Antibody side chains at the surface of a Mesorhizobium DUF2285 protein

The target is a DUF2285 domain-containing protein from Mesorhizobium, possibly a single domain of it, and the binder is an antibody Fv. All structures and outcomes below are computed predictions, and none has been tested at the bench.

Target sequence: MPNKASAVSTHVPWSGHLTAYDREHQPIFLMLLQAWFEEAGVEEMAEILGIDPWEEPVRARDAVRSHLDRLVWQLLTTGLFKD

Starting design: VH: QVQLVQSGAEVKKPGSSVKVSCKASGGTFSNNIVGWVRQAPGQGLEWVGSVAPESGYTNYARKFQGRVTITADKSSNIAYMELTSLRFEDTAVYYCARNYVDEEGGDYYLRPTAFGVWGQGTTVTVSS VL: QSALTQPPSASGSPGQSVTISCTGTYNEIVGGRLVSWYQQHAGKVPKLMIFELSERPSGVPDRFSGSKSGNTASLTVSGLQAEDEADYYCSSFDVRQRSLVFGGGTKLTVL

The two are predicted to dock like this:
């Protein structure tokens, strides 16, 4: 199996506008929103991002933080995930 | 450096409306979030809603949905909050606030849920 | 009836440490790690002291620190000084309401 460590970024590319990363990963952000709504822990969210939280616990924590920060920006500044 | 200057105090009757303004100086609202937070006398802070001035997109606290309208005018660098059907319980100081931006990082360190710059507040009194 | 619960008061003597708690009604409020803390002196506007659980804005002394355990975030003020007497509010993002929420506030008294 090829190395998938970079399938998502550990740190979301940040901009004050929607990015290609935001658009390309929209299904992942939606799964994170649903998981968050359902009180999922950091480990489950890391697995949504394709990161093994037991093998890479620091990367998992950092990636979950970064993506949740970006998701909140999307929720507060755009119409994404409105329903 | 950014300062937020709000319009003056208002005295209103129940059932009327109020529109509070918030002007940024020393910078712009672009790529930021402007929030409105109120504080009733002797009470805590309460989030009313927010606007992203670049897109015009808004979010309102559920209890204010249908009574509040938050807007931003990019050309004048002014945000507004209008609250309708005023009640005695709406008596409060209304603050505008802008999200925190890390001074060393610029725009890419935007913190959308943390209010780093606050206006001086606008007292709205609802009385008969 | 905020989704974030704080004790109404806290106190300590100069030089001591005090911890103020902020507990979410459900885990994801604090679990989202977007907790901020604000200090408000009487008659003044709020001031951001901590963002994203534990980060300090420029100019906030390092005796203010933030942490989390489970669904409870904590603000710790070490080396307590008279000027720390103020109201303290936590805030977070409530994903279910798609809104920011504040705790009810804690009045910190320096004895």
């Amino acid at each position: 199996m090829p190395n998938k460590a970079s399938a998502v970024s550990t740190h979301v590319p940040w901009s004050g506008h929607l990015t290609a990363y935001d658009r390309e990963h929209q299904p992942i952000f939606l799964m994170l929103l649903q998981a968050w709504f359902e009180e999922a822990g950091v480990e489950e969210m890391a697995e949504i991002l394709g990161i093994d939280p037991w093998e890479e616990p620091v990367r998992a924590r950092d990636a979950v933080r970064s993506h949740l920060d970006r998701l909140v920006w999307q929720l507060l500044t755009t119409g994404l995930f409105k329903d | 450096q950014v300062q937020l200057v709000q319009s003056g105090a208002e005295v209103k009757k129940p059932g009327s409306s109020v529109k509070v303004s918030c002007k940024a100086s020393g910078g712009t609202f672009s790529n930021n979030i402007v929030g409105w937070v109120r504080q009733a006398p002797g009470q805590g802070l309460e989030w009313v809603g927010s606007v992203a001035p670049e897109s015009g997109y808004t979010n309102y606290a559920r209890k204010f949905q249908g009574r509040v309208t938050i807007t931003a005018d990019k050309s004048s660098n002014i945000a507004y909050m209008e609250l309708t059907s005023l009640r005695f319980e709406d008596t409060a100081v209304y603050y505008c606030a802008r999200n925190y931006v890390d001074e060393e990082g610029g725009d890419y360190y935007l913190r959308p849920t943390a209010f780093g710059v606050w206006g001086q507040g606008t007292t709205v009194t609802v009385s008969s | 009836q905020s989704a974030l619960t704080q004790p109404p008061s806290a106190s300590g003597s100069p030089g001591q440490s005090v911890t103020i708690s902020c507990t979410g009604t459900y885990n994801e409020i604090v679990g989202g790690r977007l907790v901020s803390w604000y200090q408000q002196h009487a008659g003044k506007v709020p001031k951001l002291m901590i963002f994203e659980l534990s980060e300090r804005p420029s100019g906030v002394p390092d005796r203010f620190s933030g942490s989390k355990s489970g669904n409870t975030a904590s603000l710790t003020v070490s080396g307590l000084q008279a000027e720390d007497e103020a109201d303290y509010y936590c805030s977070s993002f409530d994903v279910r309401q798609r809104s920011l929420v504040f705790g009810g506030g804690t009045k910190l008294t320096v004895l």

The site combines a largely hydrophobic helical surface, including Trp36, Phe37, Val72, Trp73 and Leu76, with loops around Trp14 and from Thr78 to Lys82. Antibody residues are marked heavy or light and are numbered sequentially along each chain; unmarked residues belong to the target. Each design is made from, and compared with, the best one so far, called the template.

Design 1. Heavy Ser55→Tyr/light Phe93→Tyr ranks lower than the starting design. Heavy Ser55 hydrogen-bonds to the Thr77 backbone, whereas its replacement only rests against Thr78. Light Phe93 lies among Trp36, Val72, Leu75 and Leu76, and tyrosine loses the leucines, perhaps because its hydroxyl suits this nonpolar patch poorly. Either edit could be responsible, and neither is kept.

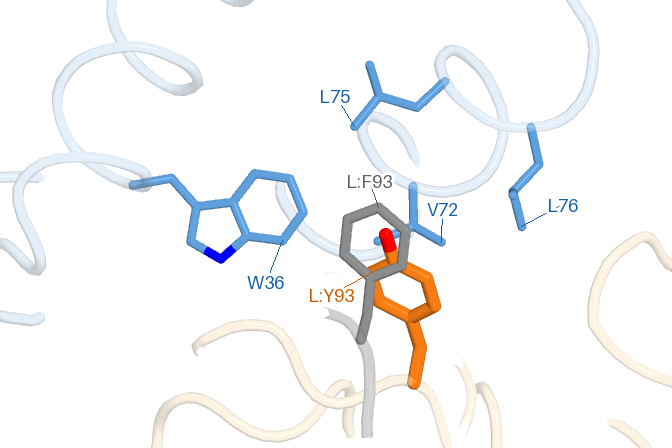
Light Phe93→Tyr beside Trp36, Val72, Leu75 and Leu76, with the old side chain in gray, the new one in orange and target residues in blue. These views use one predicted model apiece and draw its polar contacts as dashes; only those that persist from model to model count as bonds in the text.

Design 2. Light Glu55→Tyr, in CDR-L2, is predicted to be advantageous. The glutamate only grazes Arg65, but tyrosine both lies against it and hydrogen-bonds to it. An aromatic ring with a polar tip seems to serve this arginine better than an opposite charge that scarcely reaches it. This design becomes the template.

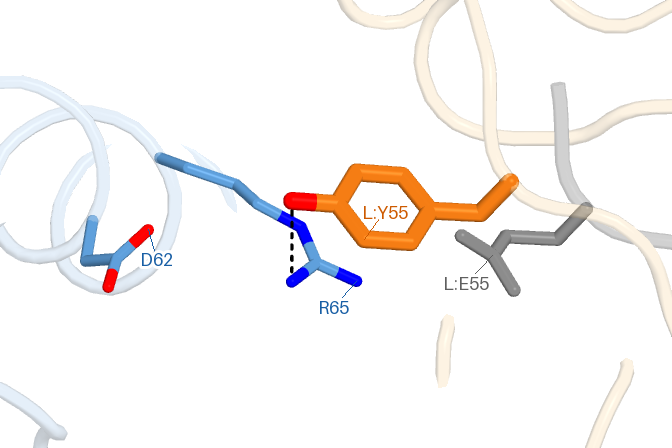
Light Glu55→Tyr with Asp62 and Arg65.

Design 3. With heavy Tyr100→Ile/light Gly31→Asp, predicted affinity decreases. Heavy position 100 has no steady target contact in either form, and light position 31 trades a marginal approach to Trp36 for one to Val42. Elsewhere, heavy Thr113 leaves Val72. The edited residues' own contacts explain little, so altered loop shape may be the cause. The pair is dropped.

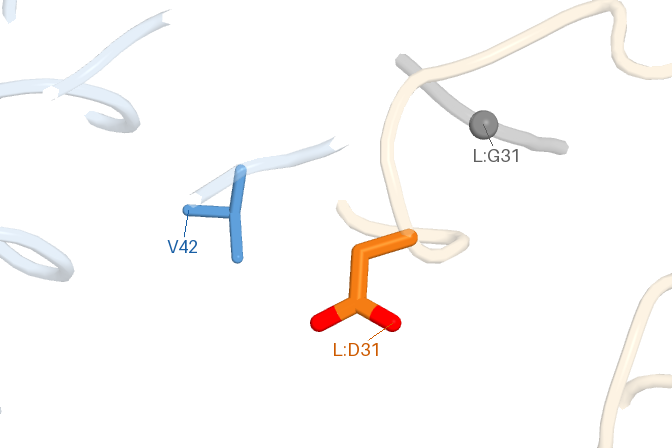
Light Gly31→Asp near Val42.

Design 4. Heavy Asp107→Tyr, in CDR-H3, is predicted to be tolerated, ranking about level with the template. The aspartate has no steady partner, while tyrosine reaches His11, and heavy Tyr109 gains a hydrogen bond to the same histidine. Heavy Ile33 and heavy Asn59, however, give up interactions with Leu76, which may cancel the gain. The template stands.

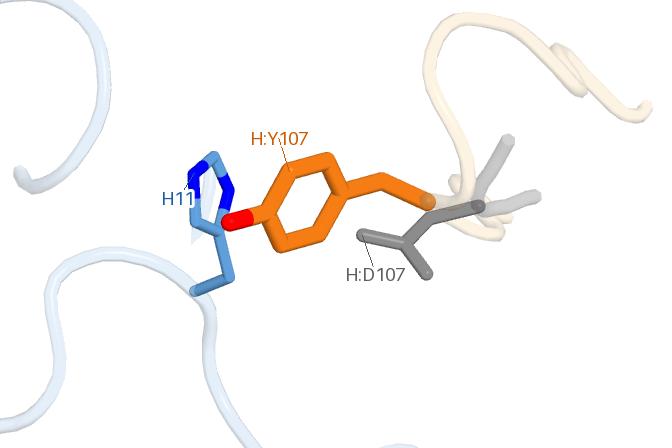
Heavy Asp107→Tyr with His11, the old binder laid onto the new pose.

Design 5. Heavy Thr113→Ile is predicted to destabilize the complex and is discarded. Both side chains touch Val72, so the added hydrophobic bulk finds no new partner. Contacts shift in other heavy loops, and heavy Ser55 loses its bond to the Thr77 backbone. The larger residue may nudge the heavy chain out of position.

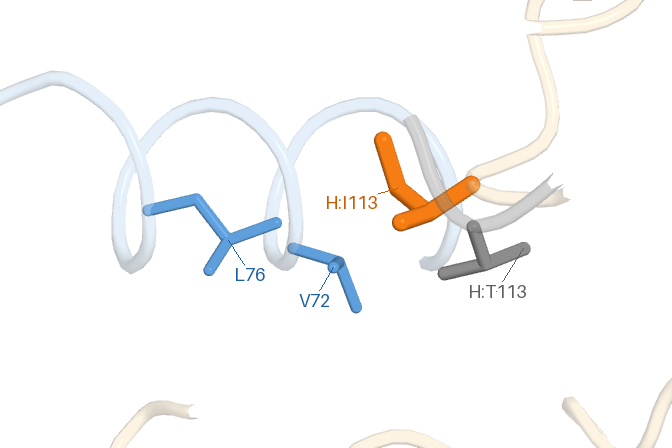
Heavy Thr113→Ile with Val72 and Leu76.

Design 6. Heavy Tyr57→Glu, in CDR-H2, leaves the ranking essentially unchanged. In the template, the ring covers the stretch from Leu76 to Gly79 and the side chain hydrogen-bonds to Lys82. Glutamate touches only Thr77 and Thr78 within that stretch but forms a salt bridge with Lys82, which plausibly makes up for the lost surface. Tyrosine is retained.

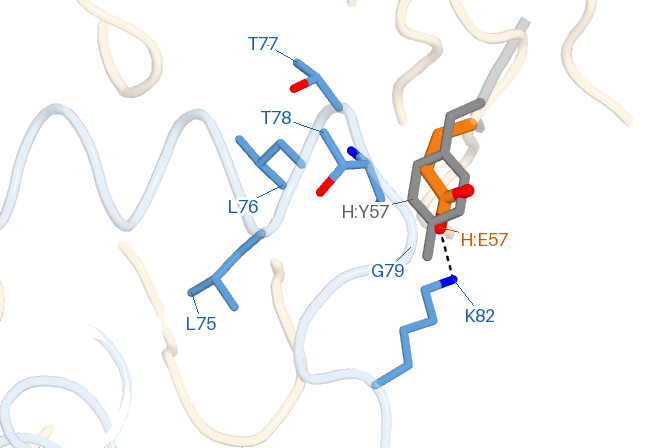
Heavy Tyr57→Glu beside the segment from Leu75 to Gly79 and Lys82.

Design 7. Heavy Tyr57→Ile ranks far lower and is rejected. Isoleucine touches the same threonines as glutamate but offers Lys82 nothing, and the neighbouring heavy Ser55 loses its backbone bond to Thr77. The comparison suggests that a side chain covering less surface than tyrosine needs a polar interaction to compensate.

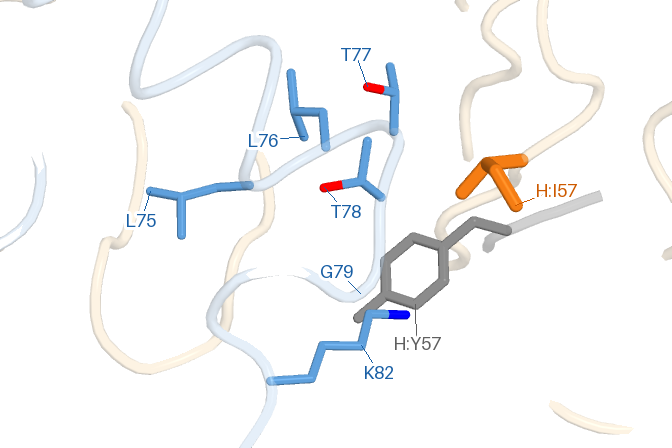
Heavy Tyr57→Ile with Leu76, Thr77, Thr78, Gly79 and Lys82.

Design 8. Predicted affinity decreases with light Arg98→Leu, in CDR-L3. The arginine hydrogen-bonds to the backbone of Phe81, near the end of the target chain. Leucine settles against Leu75 but cannot make that bond, and the hydrophobic contact appears to be a poor exchange. Arginine stays.

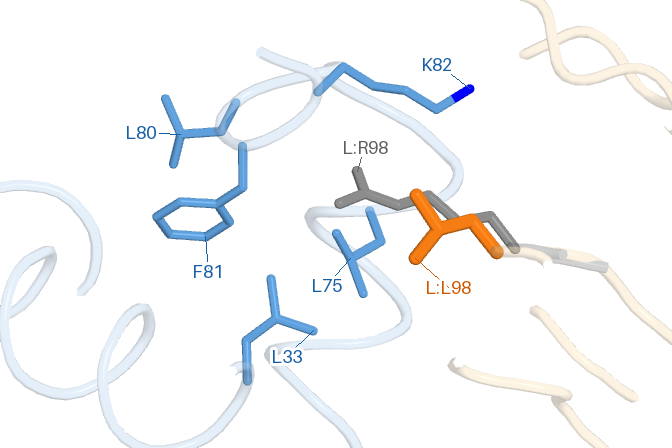
Light Arg98→Leu with Leu75, Leu80, Phe81 and Lys82.

Design 9. Heavy Tyr57→Arg/heavy Asn59→Glu is predicted to be severely damaging. The new arginine bonds to the Leu75 backbone but abandons the tyrosine's packing and its link to Lys82, whose charge it shares. The glutamate still touches Leu76 but loses the asparagine's backbone hydrogen bond, probably because a carboxylate cannot donate one. Their separate effects are unknown, and both are dropped.

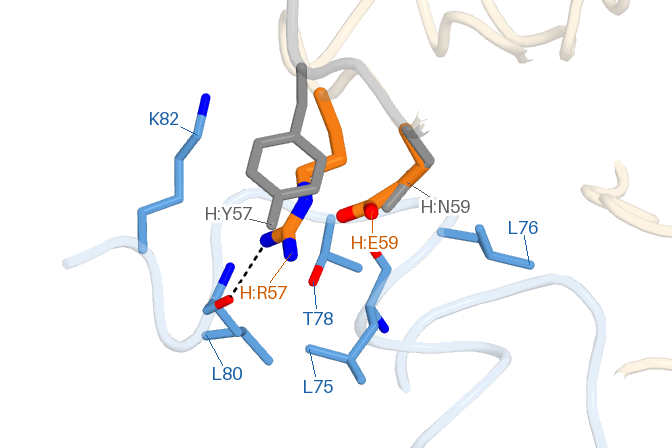
Heavy Tyr57→Arg/heavy Asn59→Glu with Leu75, Leu76, Thr78 and Lys82, the old binder laid onto the new pose.

Design 10. Light Arg98→Gln ranks below the template and is not adopted. Glutamine lies against Leu75 and Lys82 but, like leucine, makes no bond to the Phe81 backbone. Polarity alone therefore seems insufficient; the position probably needs the reach of arginine and its charged donor group.

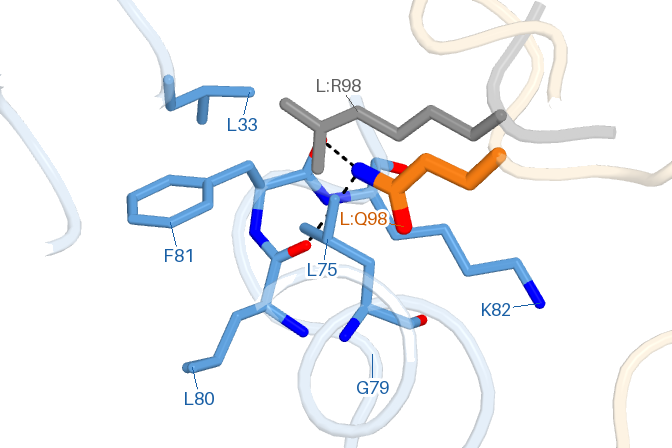
Light Arg98→Gln with Leu75, Leu80, Phe81 and Lys82.

Design 11. Heavy Tyr109→Met/light Gly32→Tyr is predicted to destabilize the complex. Heavy Tyr109 rests on Trp14, whereas methionine only skims Trp14, Ser66 and Asp69. The new light Tyr32 gains real contact with Trp36, although light Arg33 leaves Val42. Losing the heavy-chain ring or constraining a flexible glycine could each be costly. The template keeps both original residues.

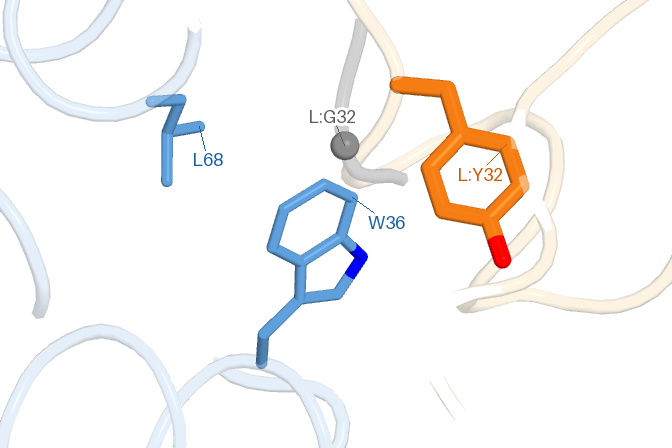
Light Gly32→Tyr with Trp36 and Leu68.

Design 12. Light Arg96→Met causes a large decrease in predicted affinity and is rejected. Both residues lie against Phe37, so the local packing does not explain the result, although heavy-chain contacts with Leu76 and Val72 disappear. Positive charge may matter near Glu39, with which this arginine forms a salt bridge in the starting design.

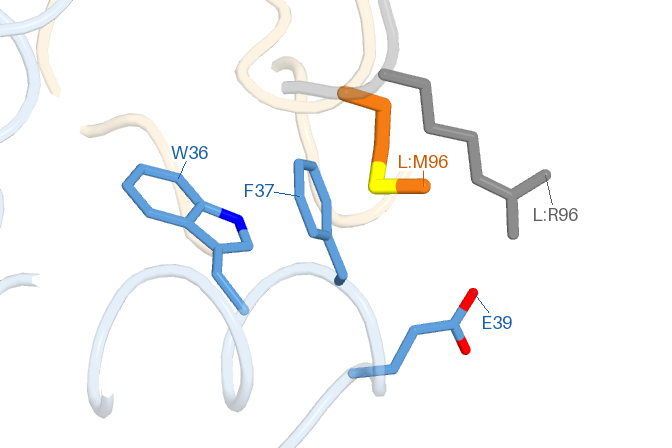
Light Arg96→Met with Trp36, Phe37 and Glu39.

Design 13. Heavy Leu110→Gln/light Arg33→Leu is predicted to stabilize the complex. Glutamine preserves the leucine's contacts with Trp14 and Trp73. In CDR-L1, the arginine touches only Val42, while leucine also meets Arg61, Val64 and Arg65. Removing a positive charge near target arginines and adding nonpolar contact is a plausible explanation, but neither edit is tested alone. Both enter the template.

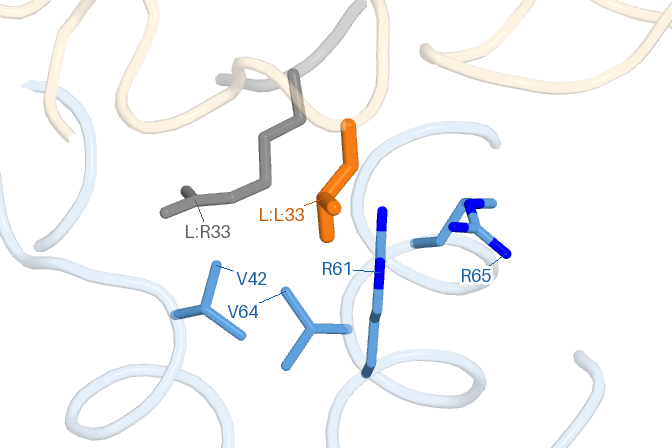
Light Arg33→Leu with Val42, Arg61, Val64 and Arg65.

Design 14. Light Val30→Thr makes no appreciable difference to the ranking. Valine sits against Glu39, and the similarly shaped threonine only brushes Glu39 and Ala40. This contact at the edge of the site appears to contribute little, and the template is unchanged.

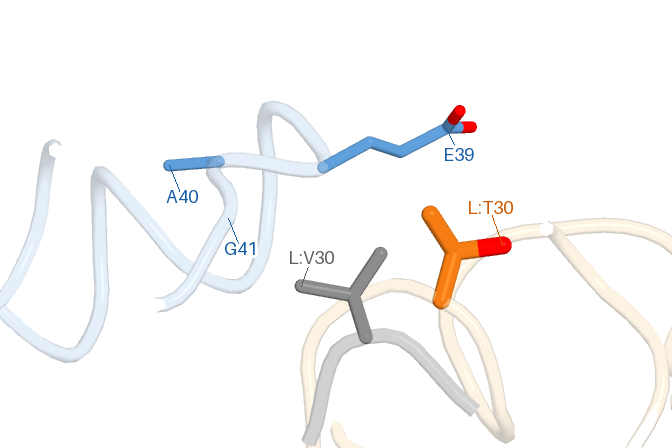
Light Val30→Thr with Glu39, Ala40 and Gly41.

Design 15. Heavy Arg111→Asp/light Arg96→Lys is predicted to be tolerated, with no gain to carry forward. The heavy edit turns a salt bridge with Asp69 into a meeting of like charges, while the light lysine stays on Phe37 but loses the current template's salt bridge with Glu39. These losses leave the neutral outcome unexplained. Unlike methionine, lysine conserves the charge at light position 96, which may be what counts there.

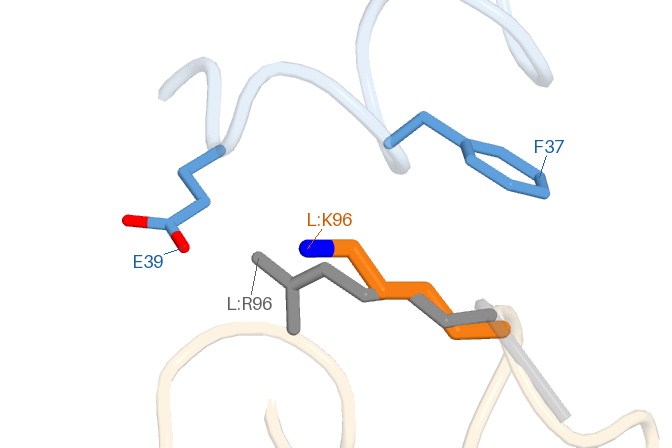
Light Arg96→Lys with Phe37 and Glu39.

Design 16. Heavy Pro112→Tyr is predicted to be strongly damaging and is discarded. Tyrosine keeps the proline's contacts with Asp69, Val72 and Trp73 and adds hydrogen bonds to Trp14 and Asp69. Yet heavy Tyr109 loses Trp14 and heavy Gln110 loses Trp73. The compact, rigid proline probably holds CDR-H3 in a shape worth more than the extra bonds.

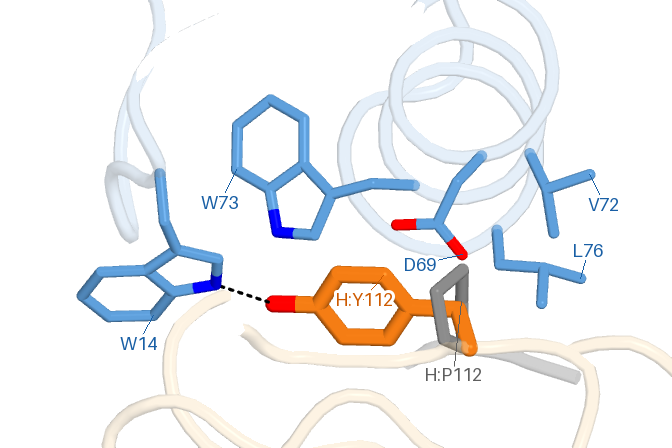
Heavy Pro112→Tyr with Trp14, Asp69, Val72 and Trp73.

Design 17. After heavy Glu54→Val, predicted affinity is about the same. Glutamate lies against His17, which the shorter valine hardly reaches. This CDR-H2 contact seems dispensable, but removing it brings no benefit, so glutamate remains.

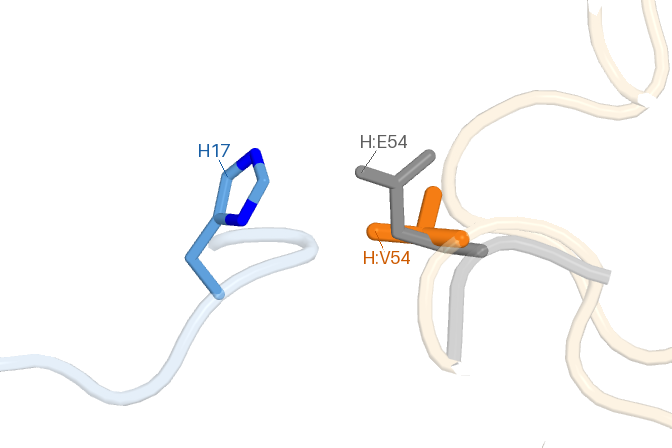
Heavy Glu54→Val with His17.

Design 18. Heavy Asp107→Tyr, now made on the template from design 13, ranks higher and is kept. Tyrosine again supplies a contact with His11 that aspartate lacks. Heavy Tyr108 takes over Trp14 from heavy Tyr109, and heavy Glu104 forms a salt bridge with Arg65, albeit near the like-charged Asp62. The Leu76 losses of design 4 do not recur, suggesting that the edit's value depends on the surrounding sequence.

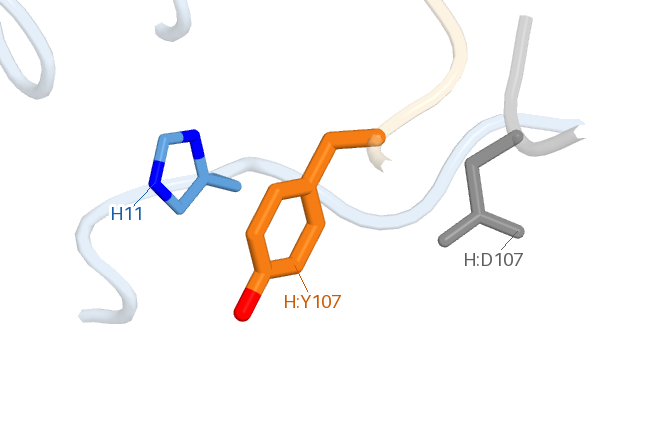
Heavy Asp107→Tyr with His11, the old binder superimposed on the new pose.

Design 18 is the best overall, ranking far above the start with a confidently predicted interface. It carries light Glu55→Tyr, heavy Leu110→Gln/light Arg33→Leu and heavy Asp107→Tyr.

Final design: VH: QVQLVQSGAEVKKPGSSVKVSCKASGGTFSNNIVGWVRQAPGQGLEWVGSVAPESGYTNYARKFQGRVTITADKSSNIAYMELTSLRFEDTAVYYCARNYVDEEGGYYYQRPTAFGVWGQGTTVTVSS VL: QSALTQPPSASGSPGQSVTISCTGTYNEIVGGLLVSWYQQHAGKVPKLMIFELSYRPSGVPDRFSGSKSGNTASLTVSGLQAEDEADYYCSSFDVRQRSLVFGGGTKLTVL

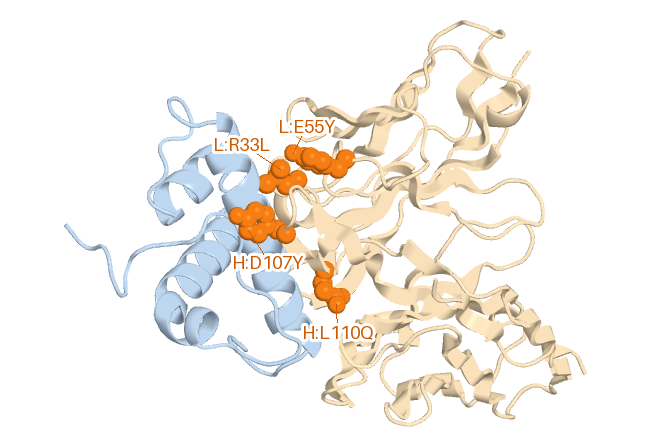
The whole final complex, with the target in pale blue, the binder in pale orange and side chains that differ from the start as orange spheres.

For this target, the predictions favor a snug core over Trp36, Val72, Leu75 and Leu76, formed by light Phe93, heavy Pro112 and the small heavy Thr113. Along the target's terminal segment they favor backbone hydrogen bonds from light Arg98, and probably from heavy Ser55 and heavy Asn59, with tyrosine or glutamate at heavy position 57 facing Lys82. Light position 96 appears to need a long, positive side chain beside Phe37 and Glu39. The gains come at the margins: tyrosine at light 55 against Arg65, tyrosine at heavy 107 against His11 in a suitable background, and leucine at light 33 together with glutamine at heavy 110. The predictions argue against extra bulk at heavy 112 and 113, and against nonpolar replacements at heavy 57, light 96 and light 98, even where the new side chain still touches the target.